# A nanobody against a PqqD family peptide chaperone

A loop phenylalanine, with acidic side chains nearby, marks this site on the HPr-rel-A system PqqD family peptide chaperone from Sphingomonadales. All structures and outcomes here are computed, not measured, and real binding may differ.

Target sequence: MNGQSDRVAAAGEPVWHGPGAGRLRLEPLDTLTIAYDRTSGQTHLLAPPLPELLDLLAAGPATGAALVARMAEQFDLGDQDVPSLVAERLAELTAMGLVERR

Starting nanobody: EVQLLESGGGEVQPGGSLRLSCAASGFTLSLYFMSWYRQAPGKQREWVSTISGEGNTYYAESVKGRFTISRDNAKNTLYLQMSSLRAEDTAVYYCAKGRSKKYPPKTEGAVDYWGQGTLVTVKP

Co-folded model of the target and the binder:
Amino acid sequence: MNGQSDRVAAAGEPVWHGPGAGRLRLEPLDTLTIAYDRTSGQTHLLAPPLPELLDLLAAGPATGAALVARMAEQFDLGDQDVPSLVAERLAELTAMGLVERR
Amino acid sequence: EVQLLESGGGEVQPGGSLRLSCAASGFTLSLYFMSWYRQAPGKQREWVSTISGEGNTYYAESVKGRFTISRDNAKNTLYLQMSSLRAEDTAVYYCAKGRSKKYPPKTEGAVDYWGQGTLVTVKP
Repeated sequence: MNGQSDRVAAAGEPVWHGPGAGRLRLEPLDTLTIAYDRTSGQTHLLAPPLPELLDLLAAGPATGAALVARMAEQFDLGDQDVPSLVAERLAELTAMGLVERR
Repeated sequence: EVQLLESGGGEVQPGGSLRLSCAASGFTLSLYFMSWYRQAPGKQREWVSTISGEGNTYYAESVKGRFTISRDNAKNTLYLQMSSLRAEDTAVYYCAKGRSKKYPPKTEGAVDYWGQGTLVTVKP
């Protein structure tokens, strides 16, 4: 079960994958984003930083550490504990079926 | 279709003032972090100022006290009021829409749409 993940095999670091192109229909709703998942037929409401993480994963799969680095590089996150924020939000996206780790 | 259209650039004497405008279409400007960037000839584009959806304003140290970012939500338009202009303010100024509704952009990676730019020239 590890064809594509062989490149990522360094030290068991999990690699996160977002939904494929065209899978989500996104619509703005004030400060939230409505996401319709064409695969499951489910509709989700995404609060920040869920859209931001999905946007980063649209550029390609990434480790949790890479996502932390990219969030902190691109955005002023203030005094947030960024590793914890990312970990918790990835768990949320997993529960929605929108990301997976391989 | 998101578009950002800057205007208001021109030539000005040192110590003068200009007001830049950025008309936005295809999105509600007040929901996003909106920024001004500038690029002098031969230099990297640099951040100038940002306004949040809540209306909080942020400035690069080089422009603090001289430039004021604002917006008109009814016109869906962003402004940059520039005063006490100096030769080093000569640049093409760009309007920028942030990707996030919550987090201020820190680098250009957090910008998803750019305007075409408007030239400001401060003459000796």

Numbering is sequential along each chain and follows no antibody scheme. The nanobody initially meets the target mainly through its CDR3 loop. Each variant alters the working design, meaning the best nanobody so far, and is compared with it.

## 1. T107S

How would T107S affect complex formation with the target?

Result: Complex formation is predicted to be favoured, and T107S is kept. Binder Thr107 rests against target Glu73, whereas serine hydrogen-bonds to that glutamate's side chain and backbone. The backbone bond to target Gln74 persists. Losing the methyl may let the hydroxyl orient better in this setting.

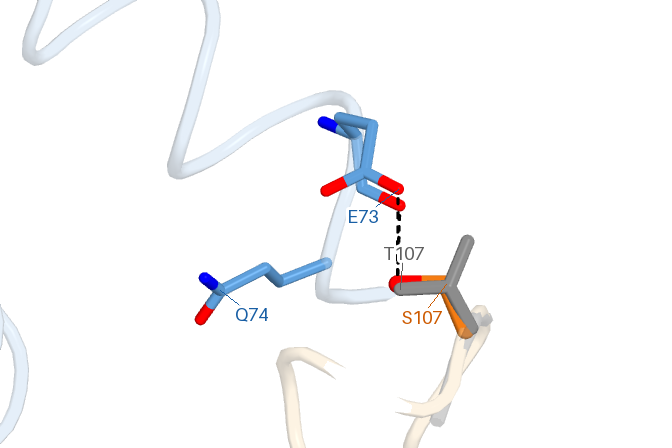
T107S near target Glu73 and Gln74, with the old side chain gray, the new one orange and target residues blue. The close-ups each come from a single predicted structure, whose polar contacts are dashed; the text follows the consensus of the predictions, so the two can differ.

## 2. S100G

Imagine the working design with only S100G added. How would its affinity compare?

Result: Predicted affinity is far lower, so serine stays. Binder Ser100 hydrogen-bonds to target Glu52 and lies against Phe75. The glycine variant cannot be placed reliably, perhaps because it loses the hydroxyl and loosens the loop.

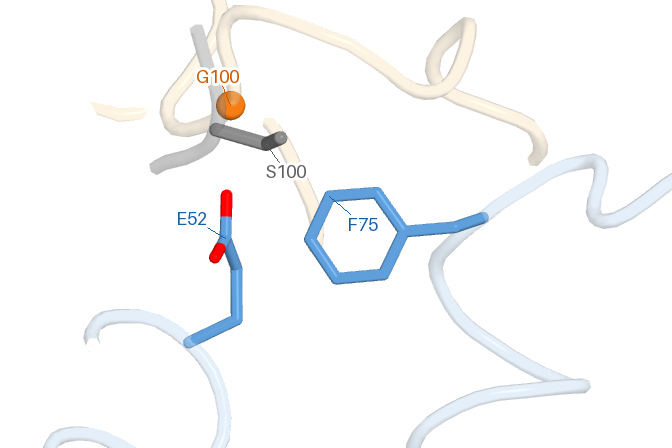
S100G beside target Glu52 and Phe75.

## 3. K102G, P104L and V111Y

If K102G, P104L and V111Y were made together, would the binder be stronger or weaker?

Result: Stronger, by prediction, and all three are carried forward. Binder Lys102 leans on target Pro48, which glycine only grazes. Leu104 preserves proline's contact and backbone hydrogen bond with target Asp76, and position 111 makes no lasting contact before or after. Elsewhere, binder Tyr103 gains contact with target Pro48, and binder Lys101 trades a hydrogen bond to the target's Asp30 backbone for one to Thr33. No single substitution can take the credit.

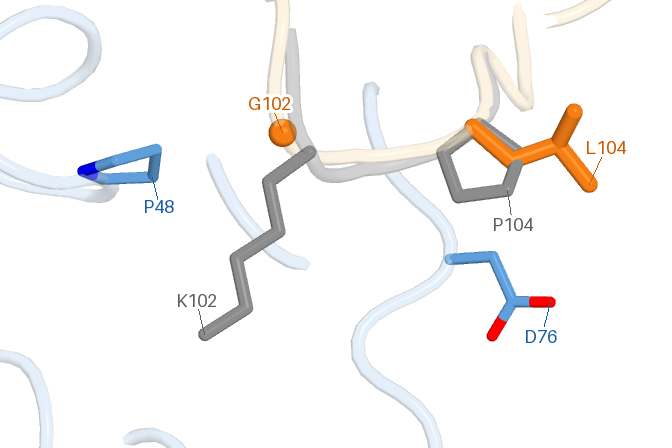
P104L and K102G with target Pro48 and Asp76.

## 4. K101S

Is the K101S variant predicted to improve on the working design?

Result: No, it is a predicted step backward and is dropped. Binder Lys101 lies along target Asp30 and Thr31, hydrogen-bonding to Thr33 and the Leu32 backbone. Serine merely brushes target Asp30 and Glu52, and is probably too short to replace those bonds.

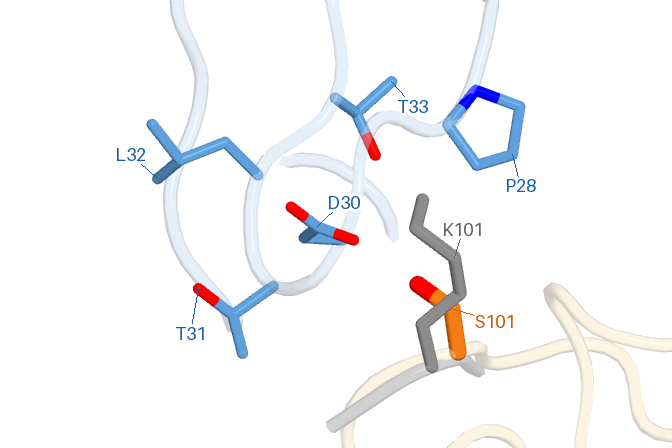
K101S facing target Asp30, Thr31, Leu32 and Thr33.

## 5. S100Y, P105L and A110Q

Would a variant with S100Y, P105L and A110Q bind more weakly or more strongly?

Result: Far more weakly, the prediction suggests, and none is kept. Binder Ser100 bonds to target Glu52, while binder Ala110 and, faintly, Pro105 touch target Gln74 and Phe75. The variant has no dependable binding arrangement. Larger side chains may crowd the site, but their effects cannot be separated here.

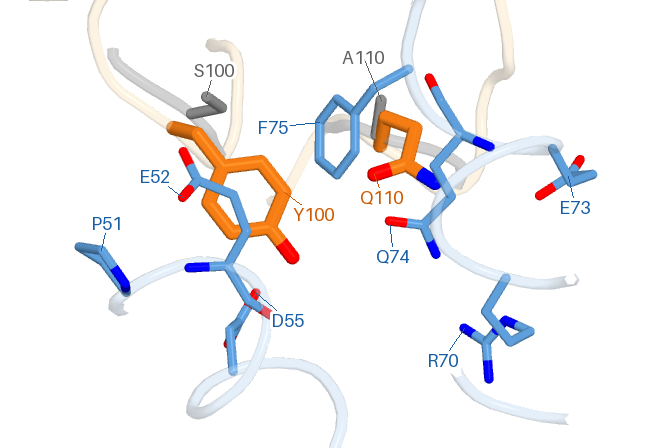
S100Y and A110Q laid onto the earlier design's pose, near target Glu52, Gln74 and Phe75.

## 6. Y103V

What would Y103V do to complex formation?

Result: Complex formation is predicted to be strongly disfavoured, so tyrosine remains. Binder Tyr103 spans target Pro48, Pro49, Glu52, Phe75 and Leu77, and valine misses Pro48 and Leu77. Binder Lys101 also loses its contact with target Asp30 and its bond to Leu32. A broad ring seems necessary to cover this largely nonpolar patch.

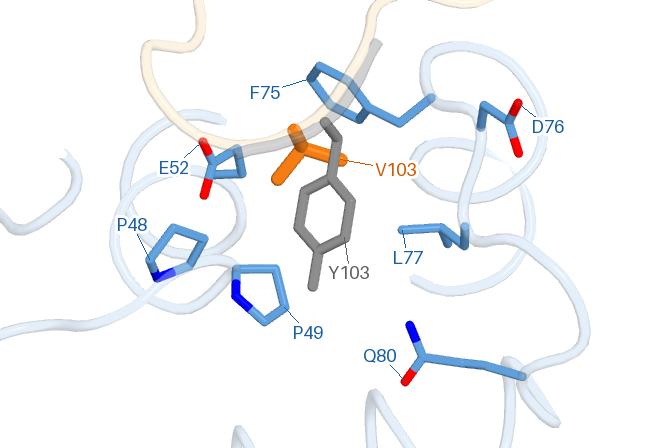
Y103V among target Pro48, Pro49, Glu52, Phe75 and Leu77.

## 7. K101G

Suppose the binder differed only by K101G. How would its affinity compare?

Result: Lower affinity is expected, and lysine is retained. Glycine gives up lysine's hold on target Asp30 through Thr33 and only skims target Glu52. As with serine, the likely problem is lost reach and a missing amino group.

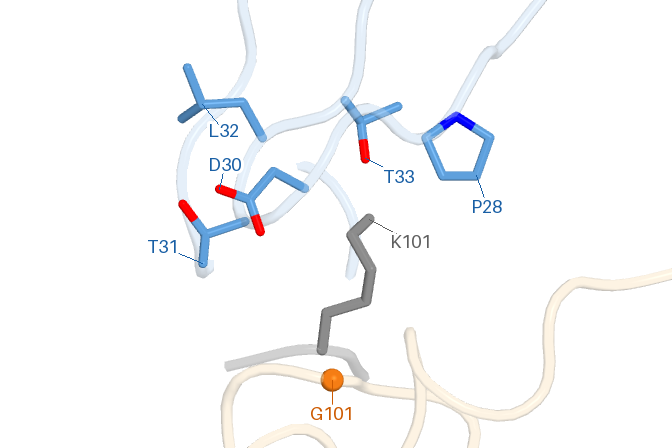
K101G alongside target Asp30, Thr31, Leu32 and Thr33.

## 8. S100R

If S100R were made, would you expect a stronger or weaker binder?

Result: Much weaker, as modelled, so it is rejected. Arginine touches target Pro51 and Glu52 and forms a salt bridge with Asp55, but lacks serine's hydrogen bond to Glu52 and contact with Phe75. Binder Lys101 also loses its bonds to target Leu32 and Thr33. The bulk plausibly displaces the loop, costing more than the charge pair returns.

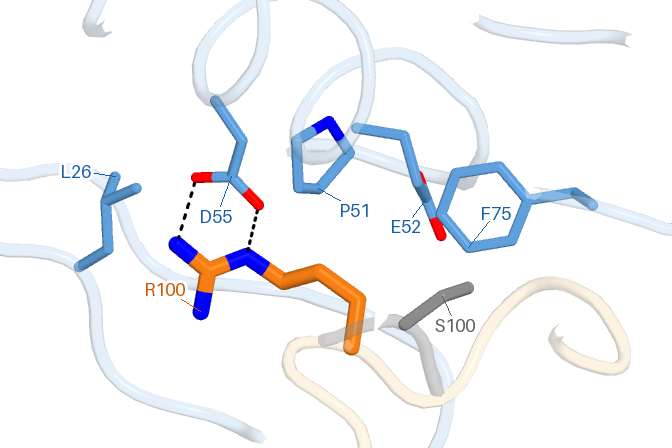
S100R with target Pro51, Glu52, Asp55 and Phe75.

## 9. S107T

Would S107T be an improvement on the working design?

Result: No, the two are predicted to be roughly equal, and serine stays. Threonine still touches target Glu73 but loses serine's hydrogen bonds to it, while binder Lys106 gains contact with target Asp76. Serine's earlier advantage therefore seems to depend on the surrounding loop.

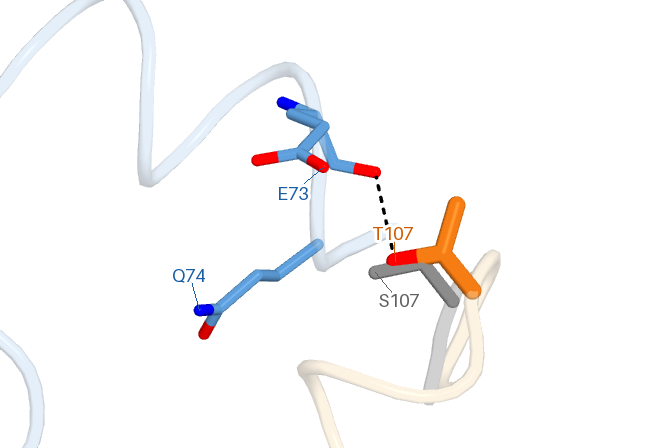
S107T next to target Glu73 and Gln74.

## 10. K101S, Y103F and L104R

Would combining K101S, Y103F and L104R weaken or strengthen binding?

Result: Binding is expected to weaken greatly, and the set is discarded. Binder Ser101 bonds to the target's Thr31 backbone in place of lysine's bonds to Leu32 and Thr33. Binder Phe103 keeps tyrosine's partners and adds target Met71, and Arg104 adds a salt bridge to target Asp76. Binder Gly109 loses its bond to target Gln74. K101S, unfavourable alone, probably contributes, but the contacts do not explain so large a drop.

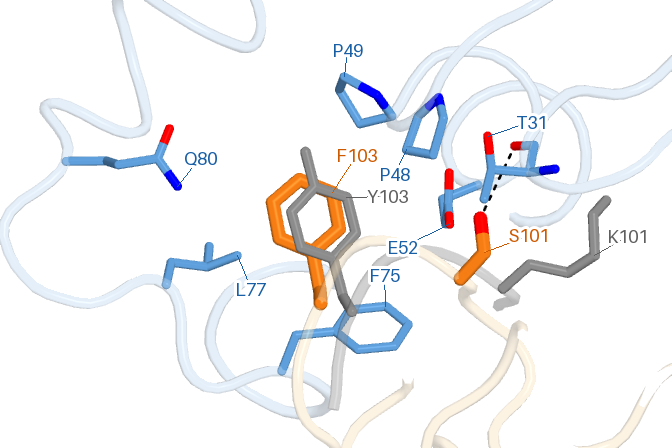
Y103F and K101S with target Thr31, Pro48, Pro49, Phe75 and Leu77.

## 11. K101M, S107Y and G109L

How would K101M, S107Y and G109L together affect complex formation?

Result: It is predicted to be heavily disfavoured, so none is adopted. Methionine, lacking lysine's amino group, leaves target Asp30 through Thr33 for Pro28. Binder Tyr107 loses the hydrogen bonds to target Glu73 but gains a backbone bond to Gln74. Binder Leu109 touches Gln74 without glycine's bond, and binder Lys106 loses its bond to target Ala72. Lost polar contacts may be responsible, though the blame cannot be divided.

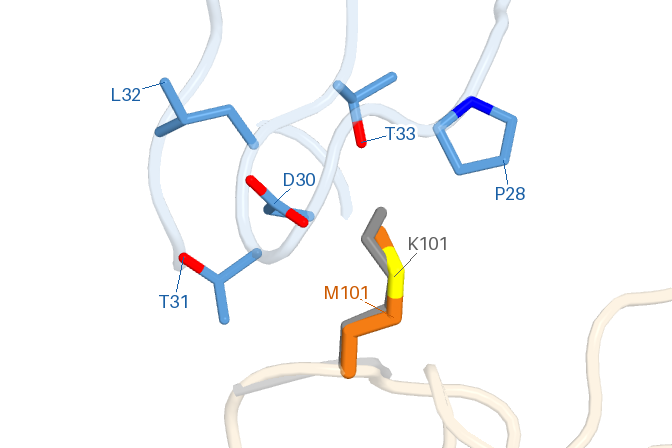
K101M near target Pro28, Asp30, Leu32 and Thr33.

## 12. A110T

Picture the working design with A110T alone. How would its affinity compare?

Result: Computed affinity is far lower, so alanine stays. Binder Ala110 nestles against target Gln74 and Phe75, and the threonine variant finds no convincing placement. There may be too little room for a branched side chain.

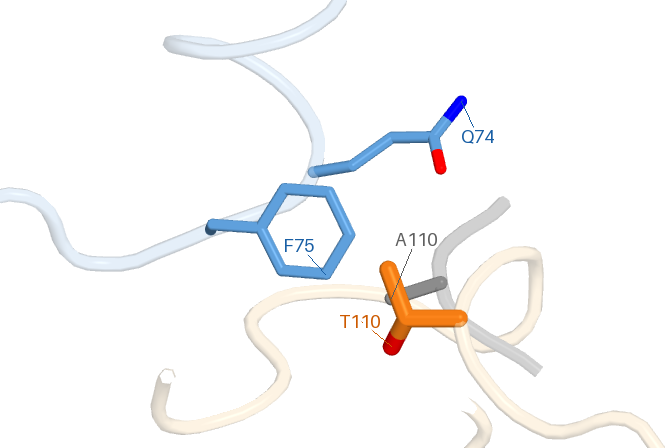
A110T beside target Gln74 and Phe75.

## 13. L31N, P105I and K106P

With L31N, P105I and K106P, would the binder be stronger or weaker?

Result: Far weaker in the prediction, and all three are dropped. Beforehand, Leu31 in the binder's CDR1 touches target Pro28, and binder Pro105 grazes target Gln74 and Phe75. Binder Lys106 hydrogen-bonds to the backbones of target Ala72 and Gln74. The variant's position on the target is uncertain. Proline lacks both lysine's amino group and a backbone NH, so K106P is a plausible but unisolated cause.

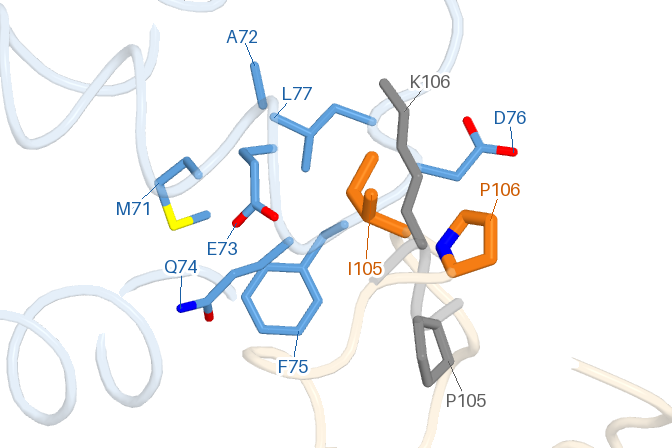
K106P and P105I laid onto the earlier design's pose, near target Ala72, Gln74, Phe75 and Asp76.

## 14. G109N

Is the G109N variant predicted to be an improvement?

Result: Yes, an improvement is predicted, and G109N joins the working design. Binder Gly109 offers a backbone hydrogen bond to target Gln74. Asparagine instead bonds to target Glu73 and rests against both residues, suggesting that a neutral donor suits this acidic spot.

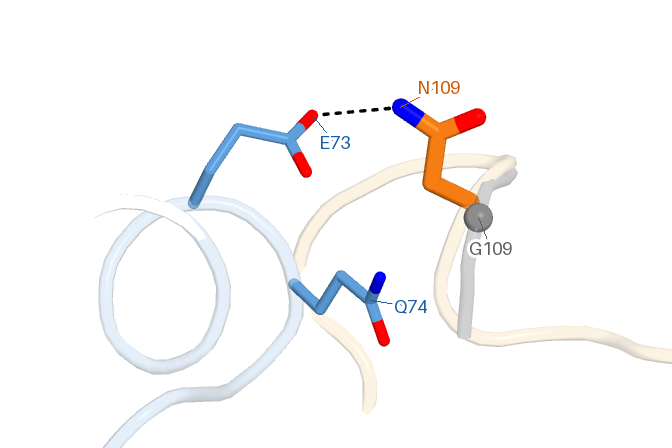
G109N with target Glu73 and Gln74.

## 15. S107D

Would the S107D variant bind more weakly or more strongly than the working design?

Result: More weakly, as modelled, so serine is retained. Aspartate touches target Glu73 and Gln74 but replaces serine's hydrogen bonds with a negative charge close to the glutamate. Binder Asn109 also loses its hold on Glu73. Repulsion probably outweighs the contacts that binder Lys106 gains with target Gln74 and Asp76.

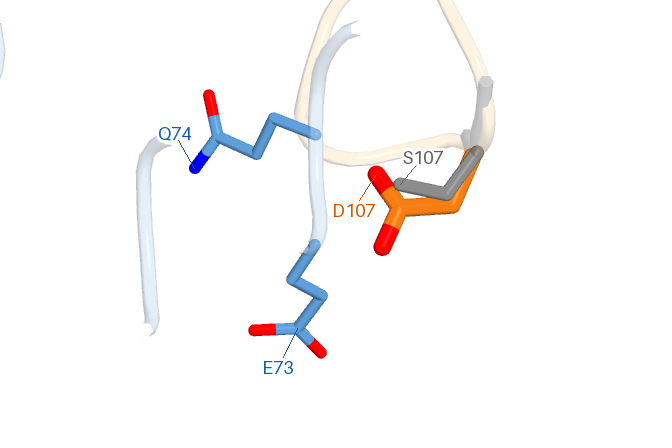
S107D near target Glu73 and Gln74.

## 16. P105M

What effect would P105M have on complex formation?

Result: Complex formation is predicted to be sharply disfavoured, and proline stays. Binder Pro105 only brushes target Gln74 and Phe75, yet the methionine variant yields no trustworthy complex. Contacts do not explain this, though proline's rigid ring may shape the loop.

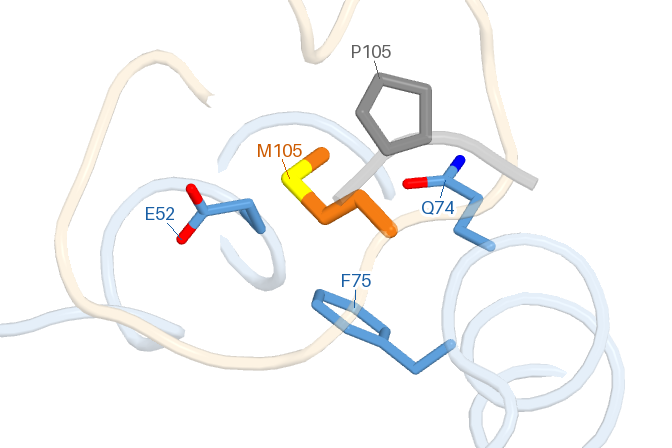
P105M with target Glu52, Gln74 and Phe75.

## What this target wants

The best design overall carries K102G, P104L, T107S, G109N and V111Y. It is predicted to bind far better than the starting nanobody, and its interface is modelled with confidence.

Final sequence: EVQLLESGGGEVQPGGSLRLSCAASGFTLSLYFMSWYRQAPGKQREWVSTISGEGNTYYAESVKGRFTISRDNAKNTLYLQMSSLRAEDTAVYYCAKGRSKGYLPKSENAYDYWGQGTLVTVKP

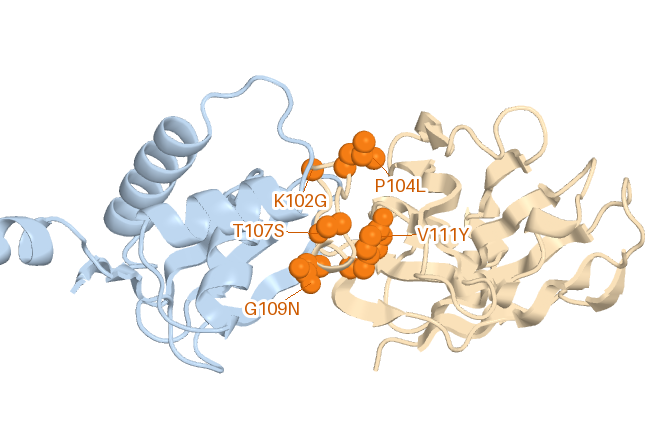
The whole final complex, with the target pale blue, the binder pale orange and side chains that differ from the start as orange spheres.

The predictions favour a CDR3 gathered around target Phe75. On the binder, they call for a small hydroxyl side chain at 100 facing target Glu52, a lysine at 101 reaching target Leu32 and Thr33, and an aromatic ring at 103 covering the nonpolar patch. Proline is preferred at 105 and compact alanine at 110. Neutral hydrogen-bond donors suit the positions beside target Glu73: serine or threonine at 107 and asparagine at 109. Binder positions 104 and 106 add backbone bonds to target Asp76 and Gln74, and binder Arg99, never varied, pairs with target Asp55.

The predictions argue against glycine or bulk at binder position 100, shortening 101 or 103, replacing Pro105, enlarging Ala110 and placing a negative charge at 107. They also suggest that a new salt bridge is a poor trade when existing hydrogen bonds are lost with it.